# Redesigning a minibinder against a Dyella oxidoreductase

The starting design is a 67-residue minibinder that lays its third strand alongside a strand of its target, a molybdopterin-dependent oxidoreductase from Dyella (possibly just one domain of it).

Target: MSASMLADMPHVDVTAAAHDESPSTWRGVSLVDVLLRAGVALDKPLRGRDLALFVRVTASDRYQVVFALSDLDPTLGHSQVLLVDQRNGKPLDKDGPYRLLVPGDKRPARWVRNVAFIDVVDGAAPASP

Starting binder: MRAEDYEVLSIIRLSEDDDPVYVVRYRDRRTGREHVRILPARGIREVARRLGLPIDLAILRHIAIHQ

Folding the sequences together gives this model.
């Protein structure tokens, strides 16, 4: 087994720029594919209670962003979110080993650097007494 | 008390070339809700080193810090 589960997944190249920088070519895997590999139920359109699930990505410095799971569902929001490990053919250095890319965003605030772990959280409010 | 609020349901190892990743399924005992964490093995090793307890409890305590 590969130490990186990403090695067995389809890789995507995306040309995009962070902030004012010249565009770079980033290489990585789709966050949807990572979630599918982890057994999260994105293999079918989300229904019912699953629409209240969200994904929280945490960086090693505790920076956090969230995506509604429905924003990632290909039949709903269909947002492209990548977990990348290469920039211009080279492994990430200070931003790595993994970074999030959200090419459709107008600002790179959700391009989380140094991804430490990913949670899928049931966001439904608990029943109150 | 925080680790006791969570119950680890399973830990699955996805790959192990040189930096394996684990999928941890856990339940919040207070709400009954299940969550999933995708965690590189180095995170689990760090927690296990500090606590010295069964890996499930160390993971629950680590996860509870984030709630």
């Amino acid at each position: 087994m590969s130490a990186s589960m990403l090695a067995d997944m389809p890789h995507v190249d995306v040309t995009a720029a962070a902030h004012d920088e010249s565009p770079s070519t980033w290489r990585g895997v789709s966050l949807v594919d990572v979630l599918l590999r982890a057994g999260v139920a994105l293999d079918k359109p989300l229904r019912g209670r699953d629409l209240a699930l969200f994904v929280r990505v945490t960086a090693s410095d505790r920076y956090q962003v969230v995506f509604a799971l429905s924003d990632l569902d290909p039949t709903l929001g269909h947002s492209q979110v990548l977990l990348v490990d290469q920039r211009n053919g080279k492994p990430l250095d200070k931003d790595g080993p993994y970074r999030l890319l959200v090419p459709g965003d107008k600002r790179p605030a959700r391009w989380v650097r140094n991804v430490a772990f990913i949670d899928v959280v049931d966001g439904a409010a608990p029943a109150s007494p | 008390m925080r680790a006791e609020d969570y119950e680890v349901l399973s830990i699955i190892r996805l790959s192990e070339d040189d930096d394996p990743v684990y999928v941890v399924r856990y339940r919040d005992r207070r709400t009954g809700r299940e969550h999933v964490r995708i965690l590189p093995a180095r995170g689990i090793r760090e927690v296990a080193r500090r606590l010295g307890l069964p890996i499930d409890l160390a993971i629950l305590r680590h996860i509870a810090i984030h709630q």

Binder V36 and I38 form backbone hydrogen bonds with target V120 and I118, while the binder's second strand and a loop lie near target M5, R37 and A38. All structures and binding effects here are computed estimates, with no experimental testing. Each candidate is made from, and compared with, the best design so far.

## The paired strand

The first candidate changes D to G at position 18 and I to L at position 38. Binder D18 has no steady contact, while I38 rests against target A38 and I118. The pair is expected to hurt badly. No reliable bound arrangement emerges, and neither edit can be blamed individually.

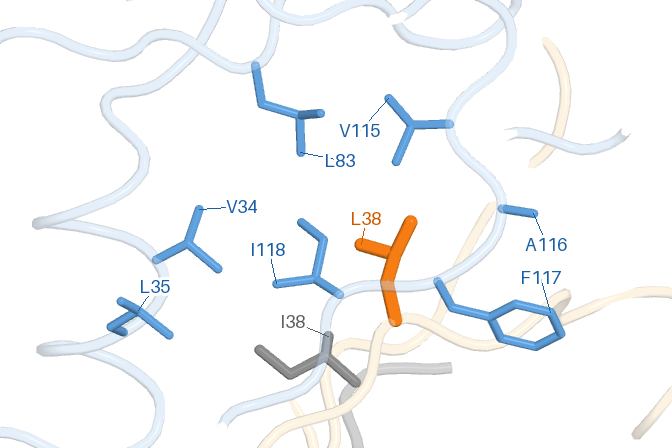
Binder I38L near target V34, L35 and I118, with the old side chain gray, the new one orange and target residues blue. Throughout, dashed lines are the polar contacts of just the one model drawn; the text goes by what most predictions agree on, which may be fewer bonds.

Next come Y to R at position 26 and R to Y at position 37. Binder Y26 grazes target D119, while R37 forms a salt bridge with it and lies against target F117. A large loss of binding is expected, with no dependable placement. Losing the salt bridge may contribute.

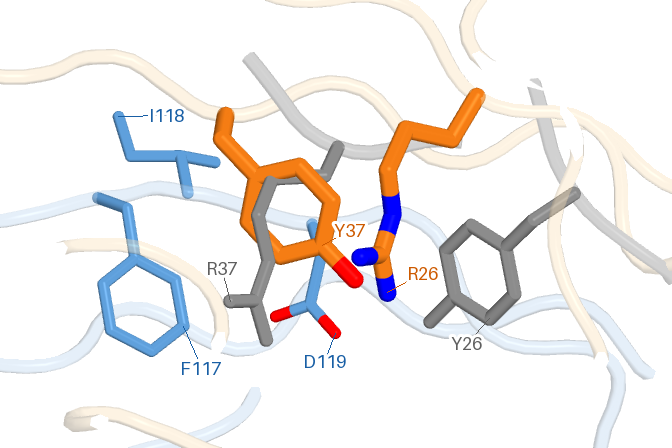
Binder R37Y and Y26R with target F117 and D119.

Another candidate edits both backbone-paired residues: V to F at position 36 and I to E at position 38. This is expected to hurt severely, and the binder's position becomes uncertain. Burying a charge beside target A38 and I118 could be costly, as could the added ring.

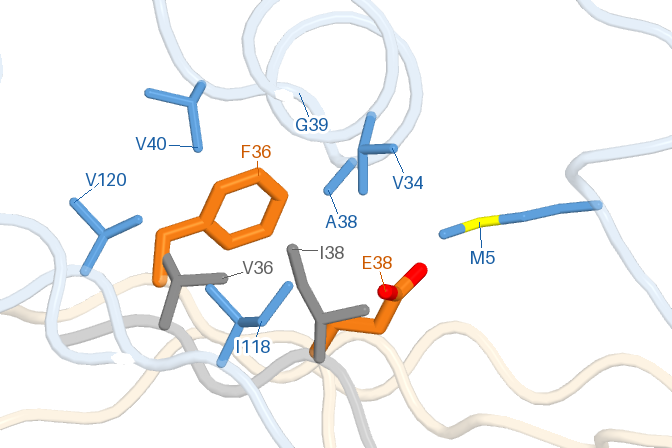
Binder I38E and V36F, laid onto the earlier pose, near target A38, I118 and V120.

What about I to F at position 38 alone, against target A38 and I118? It is expected to hurt greatly. No trustworthy complex forms, possibly because the ring fits poorly between the target's helix and strand.

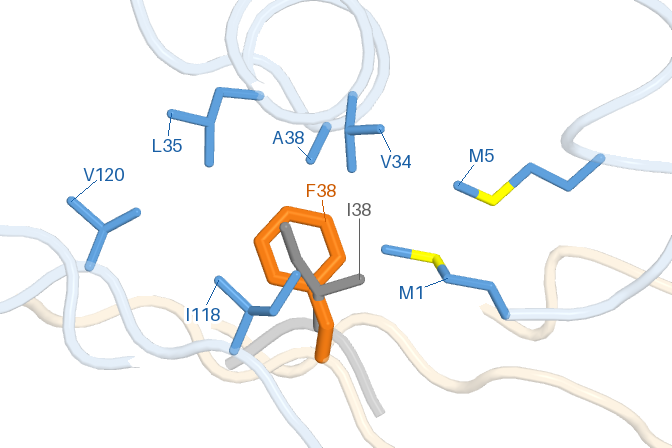
Binder I38F among target L35, A38 and I118.

## The loop and the strand's side chains

S to N at position 15 replaces a loop residue that brushes target S2, S4 and M5. The edit is expected to help and is carried forward. Binder N15 only skims target S4 and M5, so the contacts don't explain the gain.

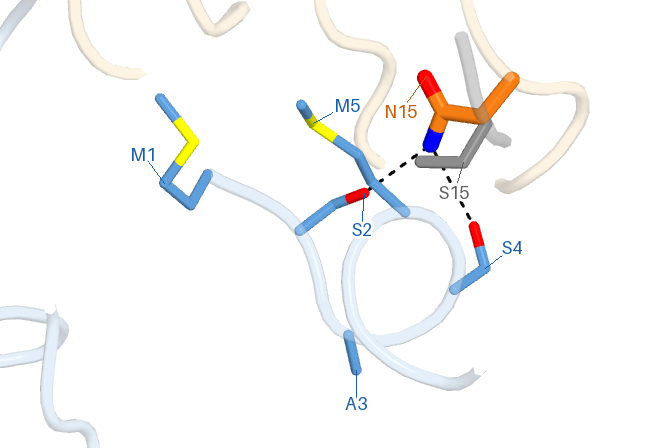
Binder S15N beside target S2, S4 and M5.

R to K at position 37 keeps the charge of a residue touching target F117 and D119. It is expected to hurt substantially. Lysine retains the salt bridge but leaves F117, although binder V36 gains contact with target V120. Charge alone seems insufficient; arginine's reach and flat tip may matter.

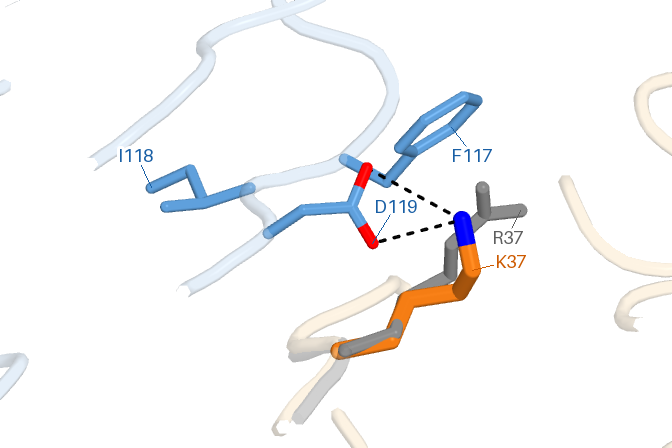
Binder R37K with target F117 and D119.

D to V at position 19 is paired with I to L at position 38. Binder D19 grazes target S2, and I38 meets target A38 and I118. Predicted binding falls sharply. Without a credible complex, the cause stays unresolved.

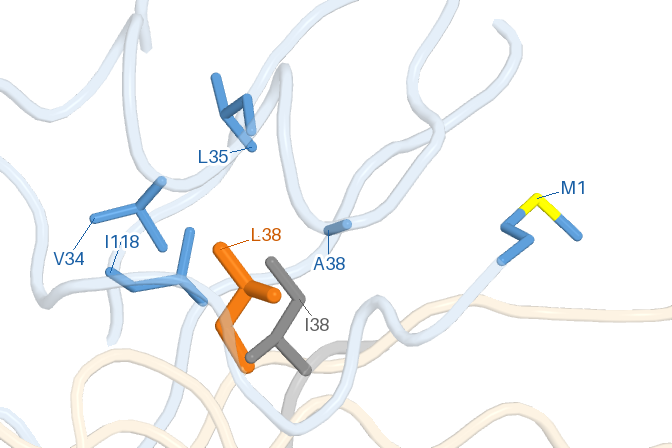
Binder I38L near target L35, A38 and I118.

Then come R to D at position 33 and V to A at position 36. Binder R33 touches target D122 and A124 and hydrogen-bonds to the A125 backbone, while V36 pairs with target V120. These edits are expected to hurt heavily, leaving no settled pose. Aspartate may repel target D122, and alanine favors strands less than valine does.

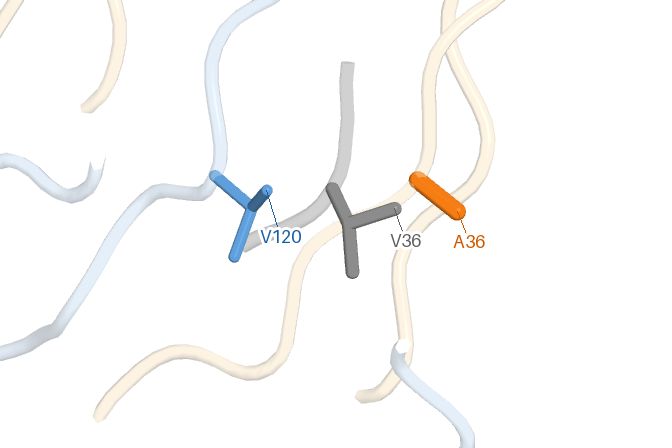
Binder V36A, laid onto the earlier pose, opposite target V120.

## Around the end of the strand

R to K at position 37 returns with P to F at position 40. Binder R37 contacts target F117 and D119, while P40 hardly reaches target A116. This candidate is expected to hurt, though less than lysine alone. The binder shifts, K37 keeps both contacts, and F40 reaches target L83, Y98, V115 and I118. Covering that hydrophobic patch probably offsets part of the loss.

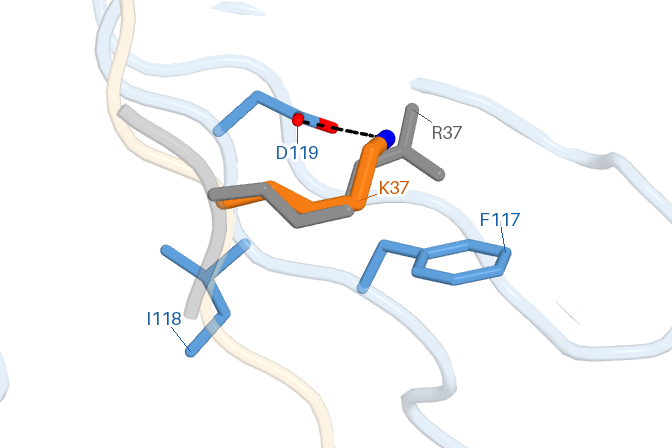
Binder R37K beside target F117, I118 and D119.

Now I to L at position 38 accompanies P to W at position 40, replacing the residues beside target A38 and I118 and near target A116, respectively. The combination is expected to help, and both edits are kept. Binder L38 holds the backbone bond and the A38 contact but no longer nestles against I118. W40 covers target L83, Y98 and V115, plausibly burying nonpolar surface that proline leaves open.

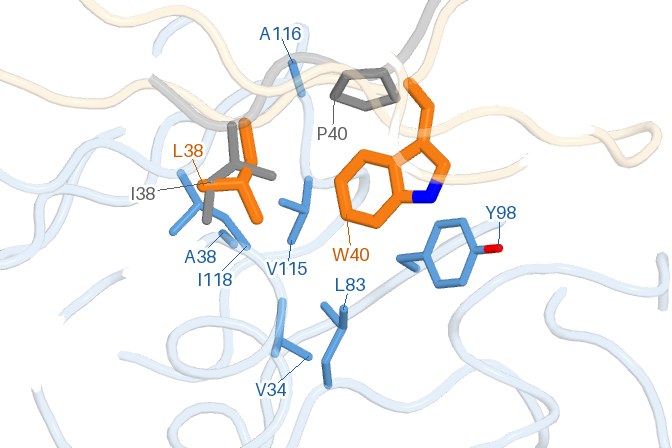
Binder I38L and P40W with target A38, L83, Y98, V115 and I118.

## The loop and neighboring patches

L to W at position 14 comes with N to L at position 15. Binder L14 lies against target R37 and A38, while N15 now has no steady partner. Together they are expected to hurt considerably. W14 adds target M5 and M9, L15 skims the target's N-terminus, and binder D19 loses a hydrogen bond to target Y98. The extra bulk may disturb the loop.

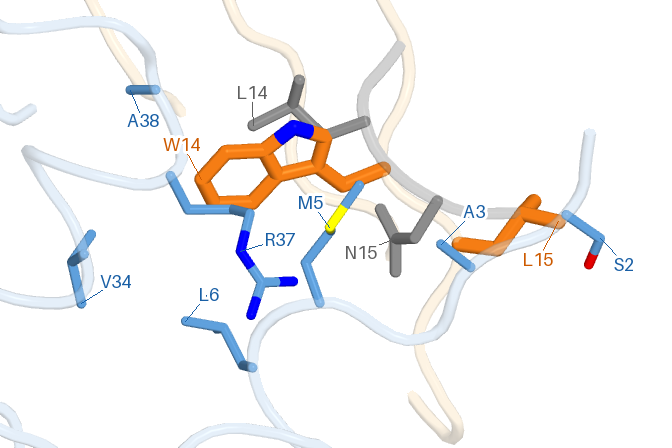
Binder L14W and N15L near target M5, R37 and A38.

W to S at position 40 replaces the ring covering target L83, Y98 and V115. The expected harm is large, and the binder cannot be placed reliably. Serine is presumably too small and polar for this patch.

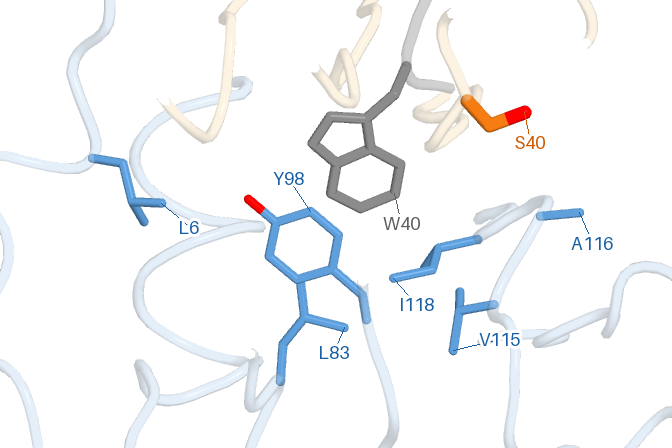
Binder W40S facing target L83, Y98 and V115.

The next candidate changes Y to V at position 26 and R to N at position 33. Binder Y26 now hydrogen-bonds to target D119, and R33 forms a salt bridge with target D122, near the like-charged target R49. This is expected to hurt a lot. V26 loses contact, N33 bonds to R49 instead, and binder H35 lets go of D122. Weaker engagement of both aspartates is a likely cause.

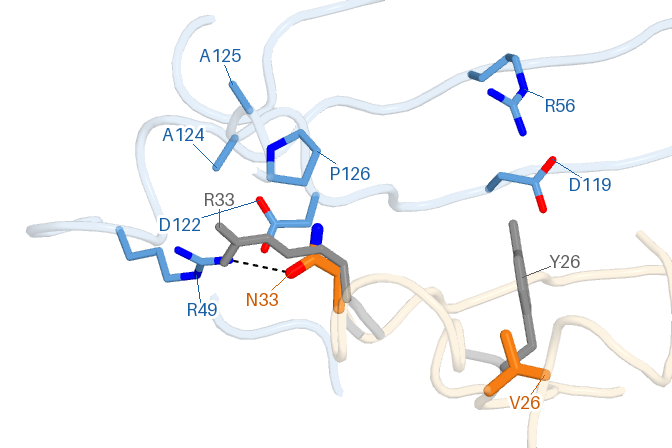
Binder R33N and Y26V around target R49, D119 and D122.

L to F at position 14 alters the residue against target R37 and A38. It is expected to make little difference and is not kept. F14 moves to target M5, binder E16 gains backbone bonds to target M5 and L6, and binder D19 releases target Y98. Gains and losses may cancel.

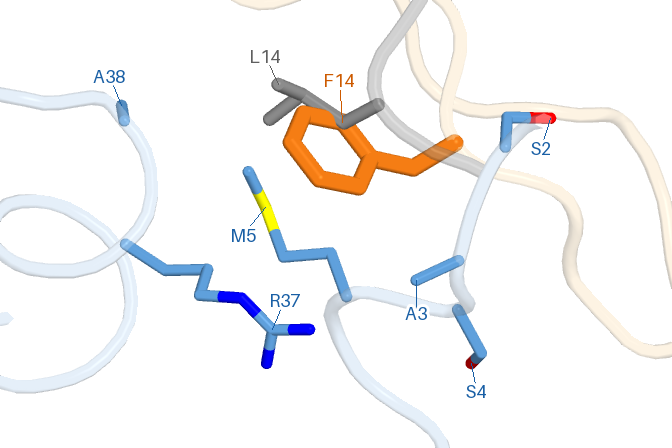
Binder L14F near target M5, R37 and A38.

## Along the strand and its flanks

H to M at position 35 joins L to F at position 38. Binder H35 touches target V121 and bonds to the D122 backbone, while L38 meets target A38. The pair is expected to hurt markedly. M35 keeps only V121, and although F38 reaches target L35, A38 and I118, it may crowd the site. The lost histidine bond could also matter.

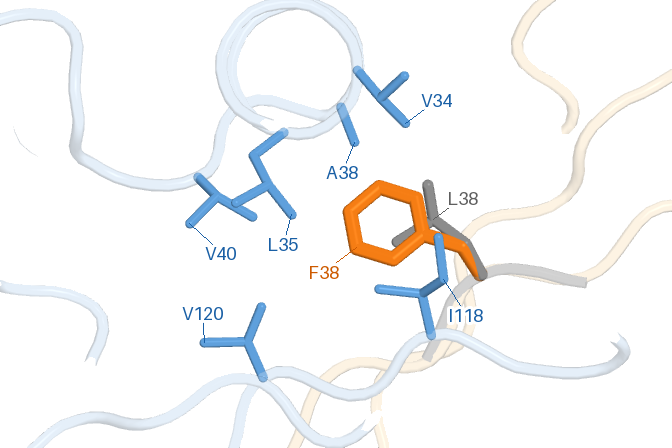
Binder L38F among target L35, A38 and I118.

W to P at position 40 restores the starting residue where tryptophan covers target L83, Y98 and V115. This is expected to hurt greatly. Proline only grazes target A116, binder L39 leaves target F117, and binder D19 loses target Y98. Because L38 remains, this points to tryptophan as the source of the earlier gain.

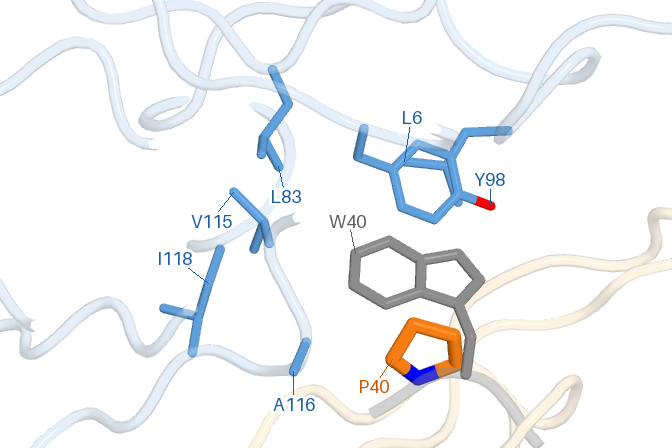
Binder W40P near target L83, Y98, V115 and A116.

R to W at position 37 replaces the partner of target F117 and D119. A steep drop in binding is expected, with no convincing pose. Tryptophan offers a flat surface but no charge, and this site appears to need both.

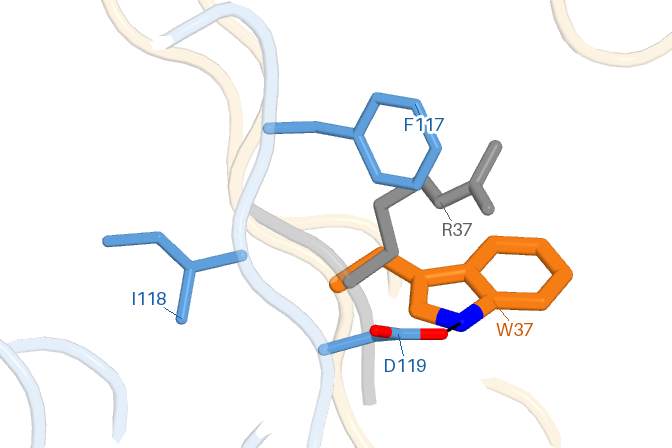
Binder R37W with target F117 and D119.

D to V at position 19 is combined with E to R at position 34. Binder D19 hydrogen-bonds to target Y98, and E34 lightly touches target D122. The pair is expected to help, and both edits stay. V19 and R34 only brush those same partners, while binder D17 gains contact with target M5. Removing negative charge near D122 may help, but the contacts offer no clear explanation.

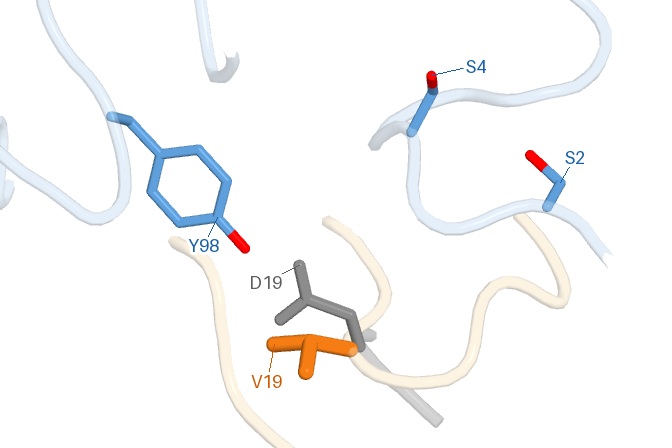
Binder D19V near target S2, S4 and Y98.

## What this target wants from a binder

That candidate is the best overall, carrying N15, V19, R34, L38 and W40. It is predicted to bind far better than the start, with a confidently modeled interface.

Final binder: MRAEDYEVLSIIRLNEDDVPVYVVRYRDRRTGRRHVRLLWARGIREVARRLGLPIDLAILRHIAIHQ

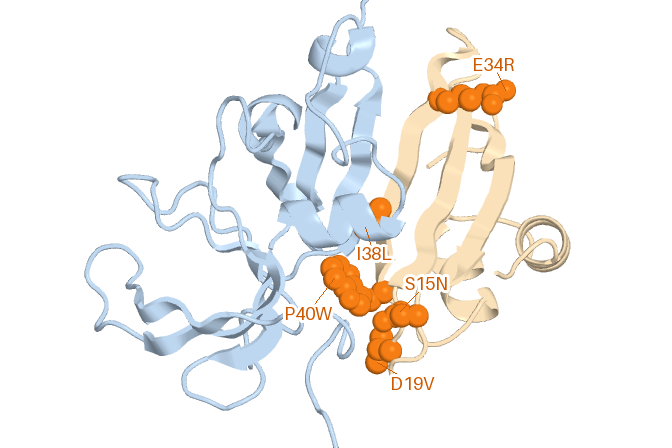
The final complex, with the target pale blue, the binder pale orange and side chains that differ from the start as orange spheres.

The predictions favor a binder strand paired with target I118 and V120, with two side chains standing out. Position 40 needs a large aromatic over target L83, Y98 and V115, where serine and proline fare poorly. Position 37 needs arginine against target F117 and D119, and even lysine falls short.

At binder position 38, the models favor an aliphatic residue against target A38, though leucine succeeds only alongside W40. Avoid phenylalanine there, and probably glutamate. Keeping binder Y26, R33 and H35 near the target's aspartates and V36 in the paired strand looks prudent, although each is changed only in combination.

The binder's loop appears more tolerant: position 14 accepts leucine or phenylalanine, asparagine is favored over serine at 15, and the bond from D19 is dispensable. Avoid judging an edit by added contact alone, since the candidates with W14 or F38 touch more of the target at those positions yet are predicted to bind much worse.